The target is the DUF2204 nucleotidyltransferase from Pedobacter, or possibly one domain of it.

Target sequence: MDILLEDHKQLLLSLLANKVDFILIGGYAVIHYGYERTTSDMDIWLMPDNNNKERLIKALNEFGIIEEDLKILNTIDFSEVFVFSIGEQPNKIDFLTKVQGLNYETANAKKIFFPLKDKKVPIIQYHHLLQIKMIAGRTQDKADVEILQKINQFRENKW

Starting nanobody, numbered sequentially along the chain: QVQLVESGGGVVQTGDSLMLSCTVSGHTFSIRAYGWFRQTPRKQREFVAAISVRDNFQIYGNSVKGRFTVSRDNAKNMVYLRMNSLKPEDTAVYFCAVDRRGSLSNLVGNDADYWGQGTQVTVSS

This is the structural model for those sequences.
């Protein structure tokens, strides 16, 4: 079953090849933990570090973003709160340096992985995913939390 | 050469969402990026958001990031600004704008080739 769009796969592979420090969050993480639903965006949580910015710029260029568009990232301090996006739905990719309620170092220490070709994609740990969605509190976030908790209870009770 | 008409402004309450539209006509093939700006009577025009034409690279001003989303519909020659979680501080006249020089830095620096006439957004406390 192929739940990743081709452009999203190619971006993830470029990030991994360039050793960008990131954690996959949002709708793909929800799908990973068993709630099979559609998602319109890929959400990438970046380590808030200017060395990581330089690796990201290289990865985005190899992915195919032209240097003219990438120039603006040179003026941005990645240690600060920052959000940008590329593409349009259904292939949109959102990048952010901050997630409310959880710092990158804590999430990074507990991240898990799923396979993609011969590489492994870092993805947010289950309890951390619930934590950030409870804090965000939007309608979809509340639905995600409820359904993921039901799936997890079923799996635990089966044994 | 390029004409821009904003619409969708109005009066809303704190916490509401609103979507602004910009209809773009004329010589659109020369356009490389679109921007949204806002201005209050006492302040300089503030950069809100920009989107590049080729890669749909999207960037936001510090005061609106996480709350506003810029997008395009090429088939309709439309540019949009979706504004969520509106605050009284978002009250302003909103302008769409065009850059033909190929740099998002121009728009971020409050410099554009063509401007719309603006639409008023008012957010009540």
């Amino acid at each position: 079953m192929d739940i990743l769009l081709e452009d999203h796969k190619q971006l993830l592979l470029s990030l991994l090849a360039n050793k960008v420090d990131f954690i996959l969050i949002g709708g793909y993480a929800v799908i990973h933990y068993g709630y099979e639903r559609t998602t319109s965006d890929m959400d990438i949580w970046l380590m808030p570090d200017n060395n990581n910015k330089e690796r990201l710029i290289k990865a985005l260029n190899e992915f195919g973003i032209i240097e003219e568009d990438l120039k603006i990232l040179n003026t941005i301090d990645f240690s600060e709160v920052f959000v940008f996006s590329i593409g349009e739905q259904p292939n949109k990719i959102d990048f952010l340096t901050k997630v409310q309620g959880l710092n990158y170092e804590t999430a990074n220490a507990k991240k898990i992985f799923f396979p993609l070709k011969d590489k492994k994609v870092p993805i947010i740990q289950y309890h951390h995913l619930l934590q950030i969605k409870m804090i965000a509190g939007r309608t979809q976030d509340k639905a995600d939390v409820e359904i993921l908790q039901k799936i997890n209870q079923f799996r635990e009770n089966k044994w | 050469q390029v004409q821009l008409v904003e619409s969708g402004g109005g009066v809303v309450q704190t916490g509401d969402s609103l979507m602004l539209s910009c209809t773009v006509s004329g010589h659109t093939f020369s356009i490389r990026a679109y921007g949204w700006f806002r201005q209050t009577p006492r302040k300089q025009r503030e950069f809100v958001a920009a989107i590049s034409v080729r890669d749909n690279f999207q960037i936001y001003g510090n005061s609106v990031k996480g709350r506003f989303t810029v997008s395009r519909d090429n088939a309709k020659n439309m540019v949009y600004l979706r504004m969520n979680s509106l605050k009284p501080e978002d009250t302003a006249v909103y302008f769409c704008a065009v850059d033909r020089r190929g740099s998002l830095s121009n728009l971020v620096g409050n410099d554009a080739d063509y401007w719309g006439q603006g639409t008023q957004v008012t957010v009540s406390s």

All the structures and binding effects described here are computed, not measured.

## Methionine at position 58

What is the expected affinity change for p.Gln58Met, an edit in the nanobody's CDR2? A decrease, so the starting design remains the template, the best design so far and the base for the next candidate.

Gln58 lies against the target's Ser85, pairing with it backbone to backbone, while its side chain hydrogen-bonds to the backbone of target Gly87. Methionine has a similar length but no amide to make that side-chain bond. This loss may be why the candidate has no reliable modelled pose.

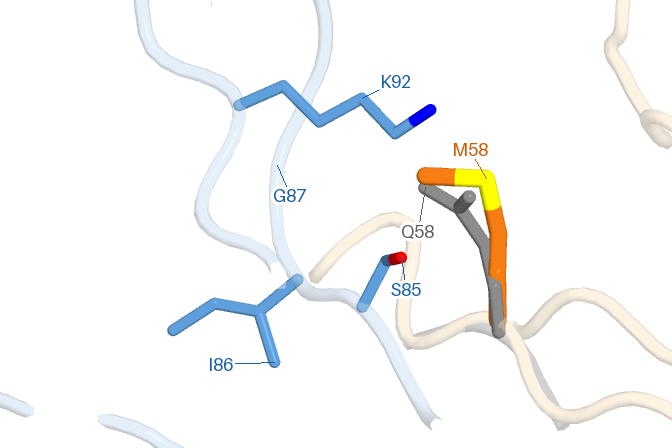
The p.Gln58Met edit near target Ser85, Ile86, Gly87 and Lys92, with the old side chain in gray, the new one in orange and target residues in blue. The close-ups each come from a single predicted structure, whose polar contacts are dashed; some don't hold up in repeat predictions, and the text doesn't count them.

## Asparagine at position 55

Is the p.Asp55Asn candidate predicted to retain less affinity than the template? No, it holds more, and it becomes the new template.

In CDR2, Asp55 rests against target Ile65 and hydrogen-bonds to the backbones of Ile66 and Gly87, but its negative charge sits close to that of target Asp69. Asn55 preserves those contacts and also packs against Asp69. The likely benefit is that nearly the same shape now comes without the repulsion.

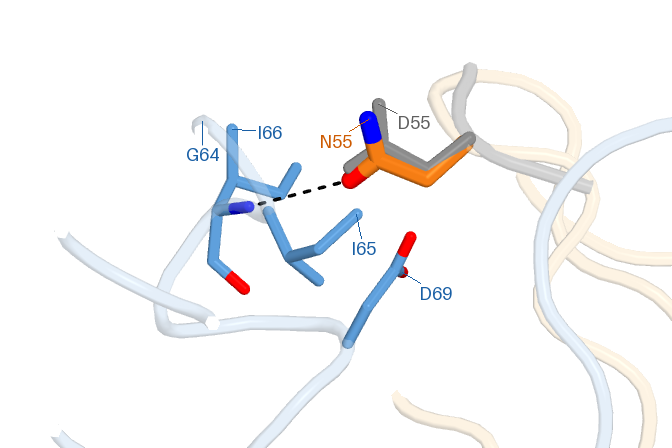
The p.Asp55Asn edit with target Gly64, Ile65, Ile66 and Asp69.

## Lysine at position 102

Going by the prediction, would you keep p.Gly102Lys or drop it? Keep it: modelled binding improves, and Lys102 joins Asn55 in the template.

This CDR3 position only grazes target Glu68, whether it holds glycine or lysine. The differences appear next door. The binder's Ser103 now packs against Glu68, bonds to it through its own backbone and hydrogen-bonds to Asp69, while the binder's Leu104 loses touch with target Ile72. Replacing a flexible glycine may reshape the loop, and a positive charge may suit this acidic patch, though no steady salt bridge from Lys102 appears.

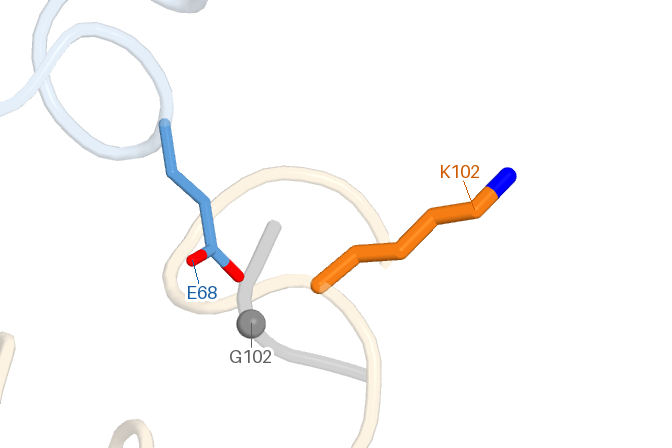
The p.Gly102Lys edit with target Glu68.

## Arginine at position 57

How is affinity expected to change with p.Phe57Arg? It falls steeply, and the template keeps its phenylalanine.

The binder's Phe57, in CDR2, nestles among target Ile65, Asp69, Ile72, Leu73, Phe84 and Ile86, where a helix meets a strand. Apart from Asp69, these are all hydrophobic. With arginine, no convincing complex emerges. A charged, strongly polar group is probably too costly to bury here, even with an acid nearby.

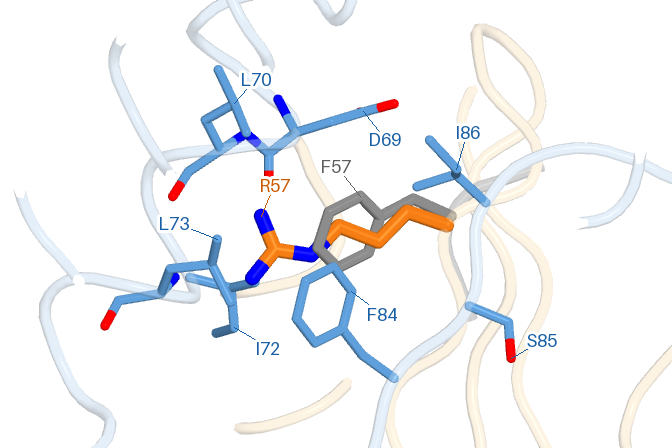
The p.Phe57Arg candidate laid onto the template's pose, with target Asp69, Ile72, Leu73, Phe84 and Ile86.

## Histidine at position 103

Does p.Ser103His leave the nanobody with less predicted affinity than the template? Yes, it retains less, so serine stays.

His103 still touches target Glu68 and hydrogen-bonds to Asp69, as Ser103 does. What disappears is the bond from this residue's backbone to Glu68. The bulkier ring may hold CDR3 a little away from the start of the target helix, where a small serine can sit close.

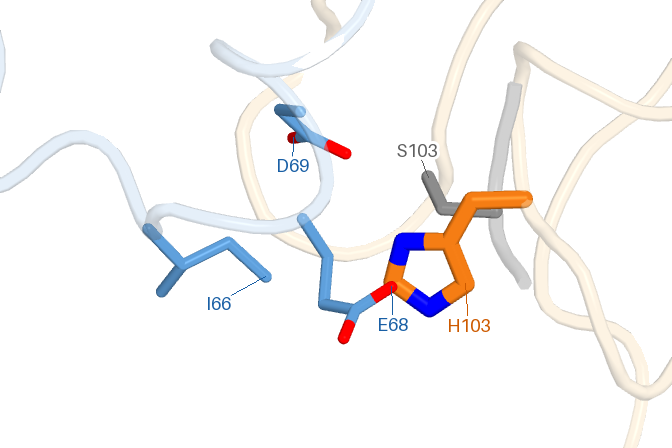
The p.Ser103His edit with target Ile66, Glu68 and Asp69.

## Aspartate at position 56

Is p.Asn56Asp an edit to keep or to drop? Drop it, because predicted binding suffers.

Asn56 in CDR2 lies against target Gly87, and their backbones share a hydrogen bond. Aspartate maintains both interactions but puts a negative charge near target Glu88. Repulsion is the likely cost, mirroring position 55, where taking an acid away from a neighbouring acid helps.

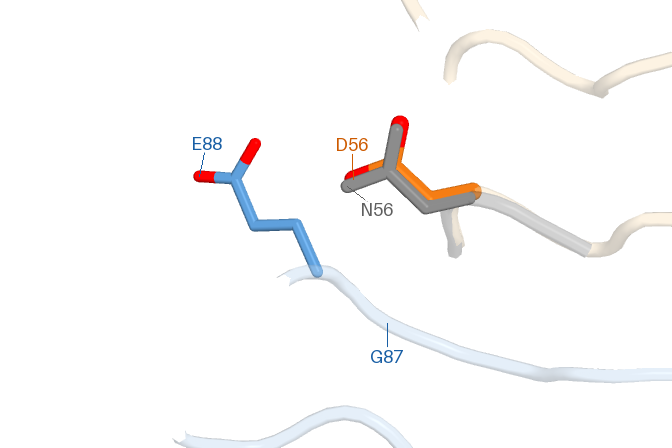
The p.Asn56Asp edit with target Gly87 and Glu88.

## Lysine at position 56

What change in affinity should we expect from p.Asn56Lys? A large decrease, and Asn56 remains in the template.

Charge alone would suggest that lysine suits a spot near target Glu88. Yet the candidate cannot be placed on the target with confidence, whereas the aspartate version still holds on to Gly87. Shape may matter more than charge here: asparagine and aspartate are both short, and both readily adopt the backbone angles found in tight turns.

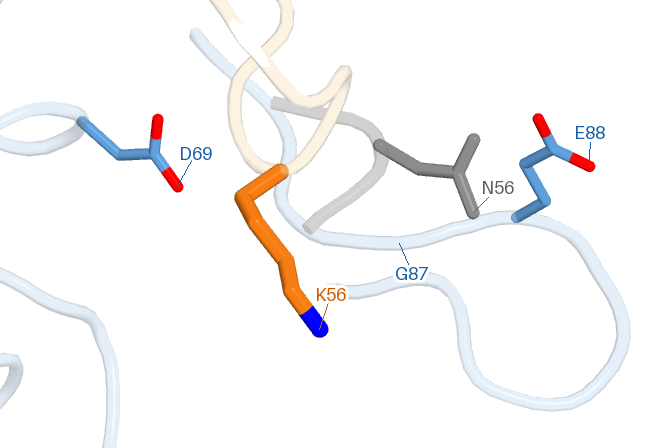
The p.Asn56Lys edit with target Asp69, Gly87 and Glu88.

## Isoleucine at position 55

Is the modelled affinity of the p.Asn55Ile candidate below the template's? Yes, far below, and the edit is discarded.

Asn55 touches the hydrophobic target residue Ile65, but it also bonds to the backbones of Ile66 and Gly87. Isoleucine has no polar side-chain atoms to offer, and its branch next to the backbone may strain the loop. No dependable pose is found, which suggests that this position needs the compact, polar shape that asparagine and aspartate share.

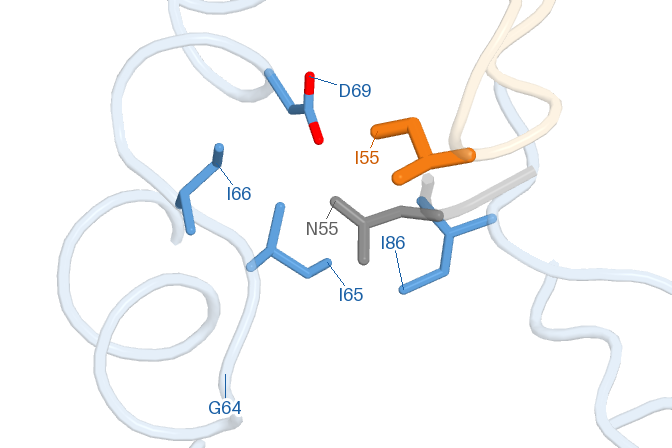
The p.Asn55Ile edit with target Gly64, Ile65, Ile66, Asp69 and Ile86.

## Asparagine at position 52

Would you keep p.Ser52Asn or let it go? Let it go, as computed binding suffers badly.

Ser52 in CDR2 hydrogen-bonds to target Asp69. Asparagine can donate a hydrogen bond too, but it is larger and holds its donor farther from the backbone. The candidate's position on the target becomes uncertain, perhaps because the space and geometry here are matched to a short hydroxyl side chain.

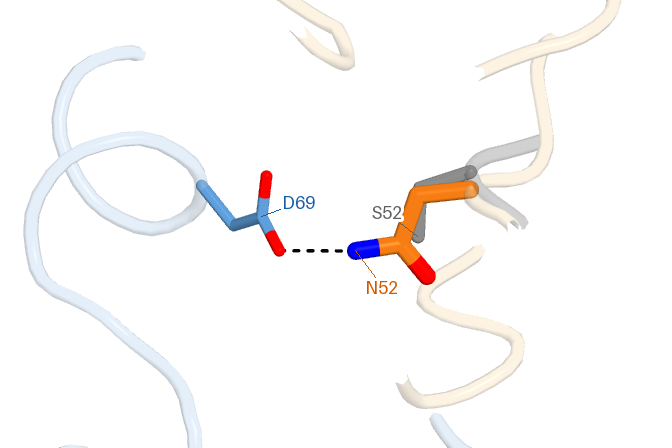
The p.Ser52Asn edit with target Asp69.

## Tyrosine at position 59

Which way is affinity expected to move with p.Ile59Tyr? Down, so the template holds on to isoleucine.

Ile59, at the end of CDR2, packs against target Ile72 and Phe82. Tyrosine touches both and reaches Ile76 as well, while the binder's Ser103 picks up packing against Asp69. These contacts do not explain the decline, and they are a reminder that touching more of the target need not mean a better fit.

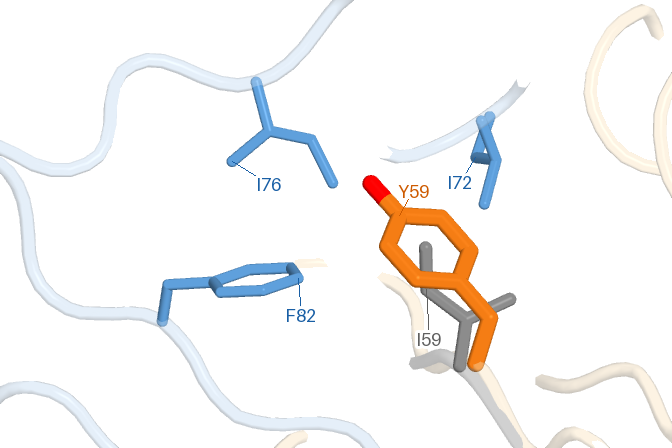
The p.Ile59Tyr edit with target Ile72, Ile76 and Phe82.

## Glutamine at position 56

Does the p.Asn56Gln candidate retain less predicted affinity than the template? Yes, much less, and it is set aside.

Glutamine carries the same neutral amide as asparagine, just one carbon farther out. Even so, the well-defined arrangement against target Gly87 gives way to an uncertain pose. Charge cannot be the cause this time, which strengthens the inference that position 56 depends on side-chain length or backbone preference.

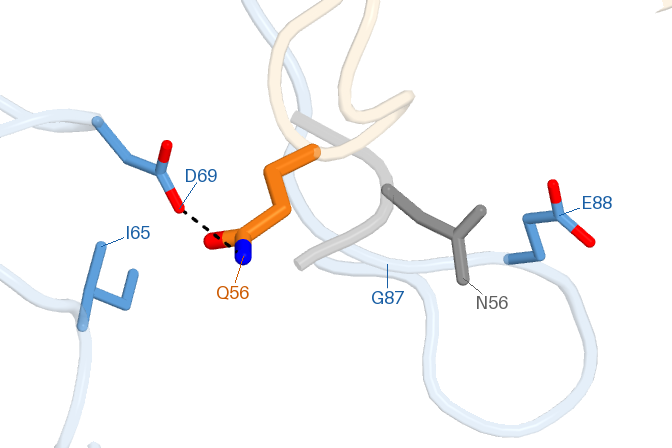
The p.Asn56Gln edit with target Ile65, Asp69, Gly87 and Glu88.

## Asparagine at position 58

Should p.Gln58Asn be kept or dropped? Dropped, since modelled binding weakens sharply.

This edit shortens an amide side chain by one carbon. Gln58 reaches the backbone of target Gly87 while lying along Ser85, and asparagine may be too short to do both. No trustworthy pose results. Methionine offers the length without the amide and asparagine the amide without the length, so the position appears to need the two together.

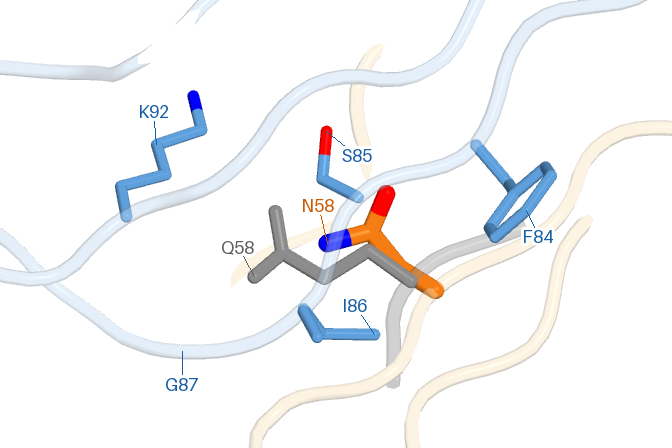
The p.Gln58Asn edit with target Phe84, Ser85, Ile86, Gly87 and Lys92.

## Aspartate at position 52

What is the expected effect of p.Ser52Asp on affinity? A large decrease, leaving the template as it is.

The serine hydroxyl can donate a hydrogen bond to target Asp69. A charged aspartate cannot, and it would set one carboxylate against another. The candidate lacks a credible binding pose. Repulsion probably contributes, but neutral asparagine also fares very poorly, so extra bulk may be a problem they share.

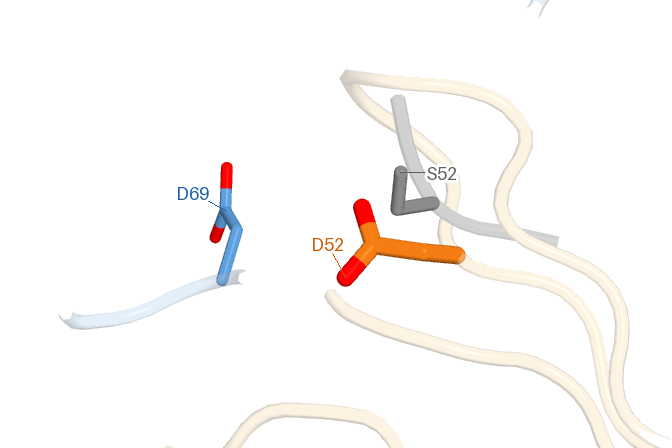
The p.Ser52Asp edit with target Asp69.

## Glycine at position 52

Is p.Ser52Gly predicted to bind less tightly than the template? Yes, by a wide margin, so Ser52 stays.

Glycine brings neither bulk nor charge, but it removes the hydroxyl that bonds to target Asp69 and may loosen CDR2. Again the complex cannot be modelled with confidence. Being small is apparently not enough: all the replacements at this position point to a need for a hydrogen-bond donor in just the place serine puts it.

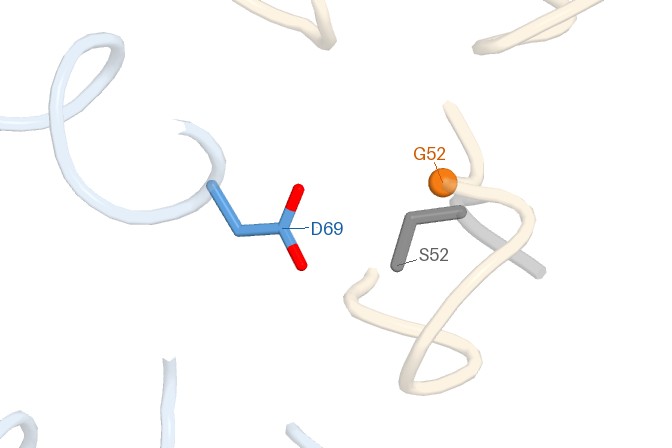
The p.Ser52Gly edit with target Asp69.

## Isoleucine at position 56

On predicted binding, would you keep p.Asn56Ile or drop it? Drop it, because the loss is large.

Asn56 meets target Gly87 partly through its backbone, which might make the side chain seem free to vary. But a side chain also influences backbone shape, and branched isoleucine is poorly suited to many turns. As with lysine and glutamine, no clear pose emerges. Only aspartate, the closest match to asparagine in shape, preserves the contact.

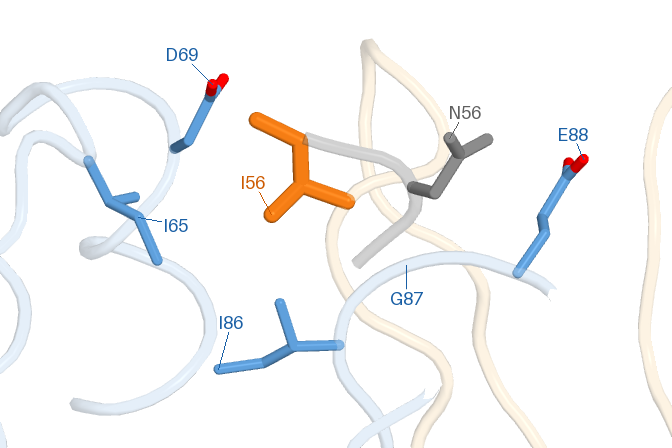
The p.Asn56Ile edit with target Ile65, Asp69, Ile86, Gly87 and Glu88.

## Tyrosine at position 57

What affinity change is expected for p.Phe57Tyr? A steep drop, and the edit is not carried forward.

Tyrosine adds only a hydroxyl to the ring that sits among target Ile72, Leu73, Phe84 and Ile86, yet the candidate has no well-supported pose. The pocket may lack either the room or a bonding partner for that group. Taken with the arginine result, this suggests a snug site that resists polar atoms at the side chain's tip.

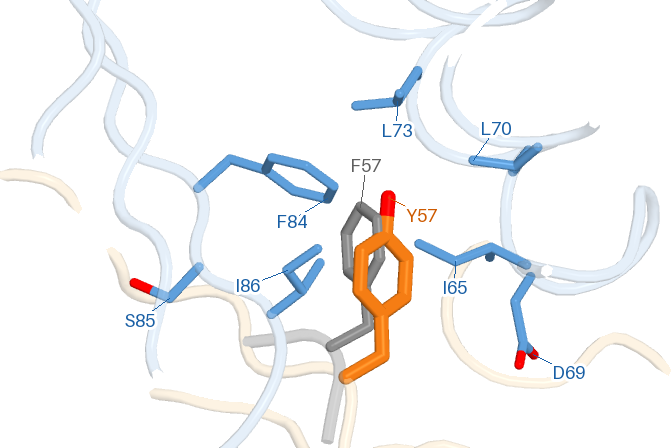
The p.Phe57Tyr edit with target Ile65, Asp69, Leu70, Leu73, Phe84 and Ile86.

## Glutamate at position 105

Does the p.Ser105Glu candidate retain less modelled affinity than the template? No, it holds more, and it takes over as the template.

Ser105 in CDR3 has no lasting contact with the target, whereas Glu105 packs against Lys71 on the target helix. Their opposite charges may help, although the modelled contact is not a salt bridge. Elsewhere in the binder, Leu104 regains target Ile72, Ser103 packs against Asp69, and the backbone of Asn55 bonds to Asp69. The gain may therefore come from better seating of both loops.

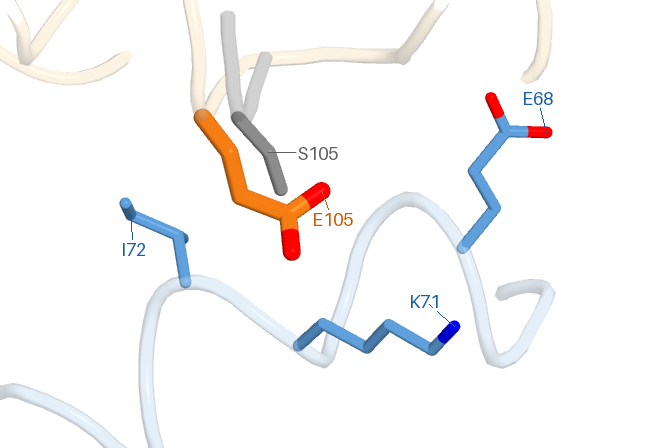
The p.Ser105Glu edit with target Glu68, Lys71 and Ile72.

## What the target wants

The best design combines p.Asp55Asn, p.Gly102Lys and p.Ser105Glu. It is predicted to bind far better than the starting nanobody, and its interface is modelled with confidence.

Final sequence: QVQLVESGGGVVQTGDSLMLSCTVSGHTFSIRAYGWFRQTPRKQREFVAAISVRNNFQIYGNSVKGRFTVSRDNAKNMVYLRMNSLKPEDTAVYFCAVDRRKSLENLVGNDADYWGQGTQVTVSS

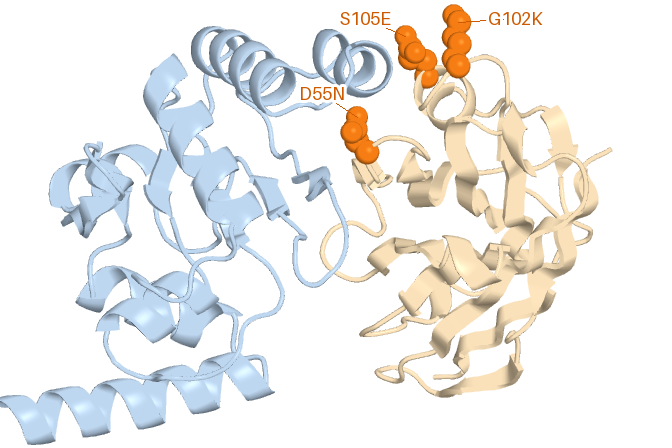
The whole final complex, with the target in pale blue, the binder in pale orange and side chains that differ from the start as orange spheres.

The predictions favor a closely fitted CDR2 as the core of the interface. It needs a small hydroxyl at position 52 for target Asp69, and short, neutral asparagines at 55 and 56 along the loops holding Ile66 and Gly87. Position 57 calls for a plain phenyl ring in the hydrophobic pocket, 58 for a glutamine that lies along Ser85 and reaches Gly87, and 59 for isoleucine against Ile72 and Phe82.

Along the target helix, the predictions favor a CDR3 with lysine at 102, a small serine at 103 beside Glu68 and Asp69, and glutamate at 105 against Lys71, with the binder's Leu104 and Val108 covering Ile72. The binder's Arg32 in CDR1 forms a salt bridge with target Glu68, and its framework Lys65 contacts target Val81 and Val83, though neither is tested by an edit.

The predictions disfavor acids close to target Asp69 or Glu88, polar groups in the Phe57 pocket, bulky rings at 59 or 103, and even modest changes of side-chain length or shape at 52, 55, 56 and 58.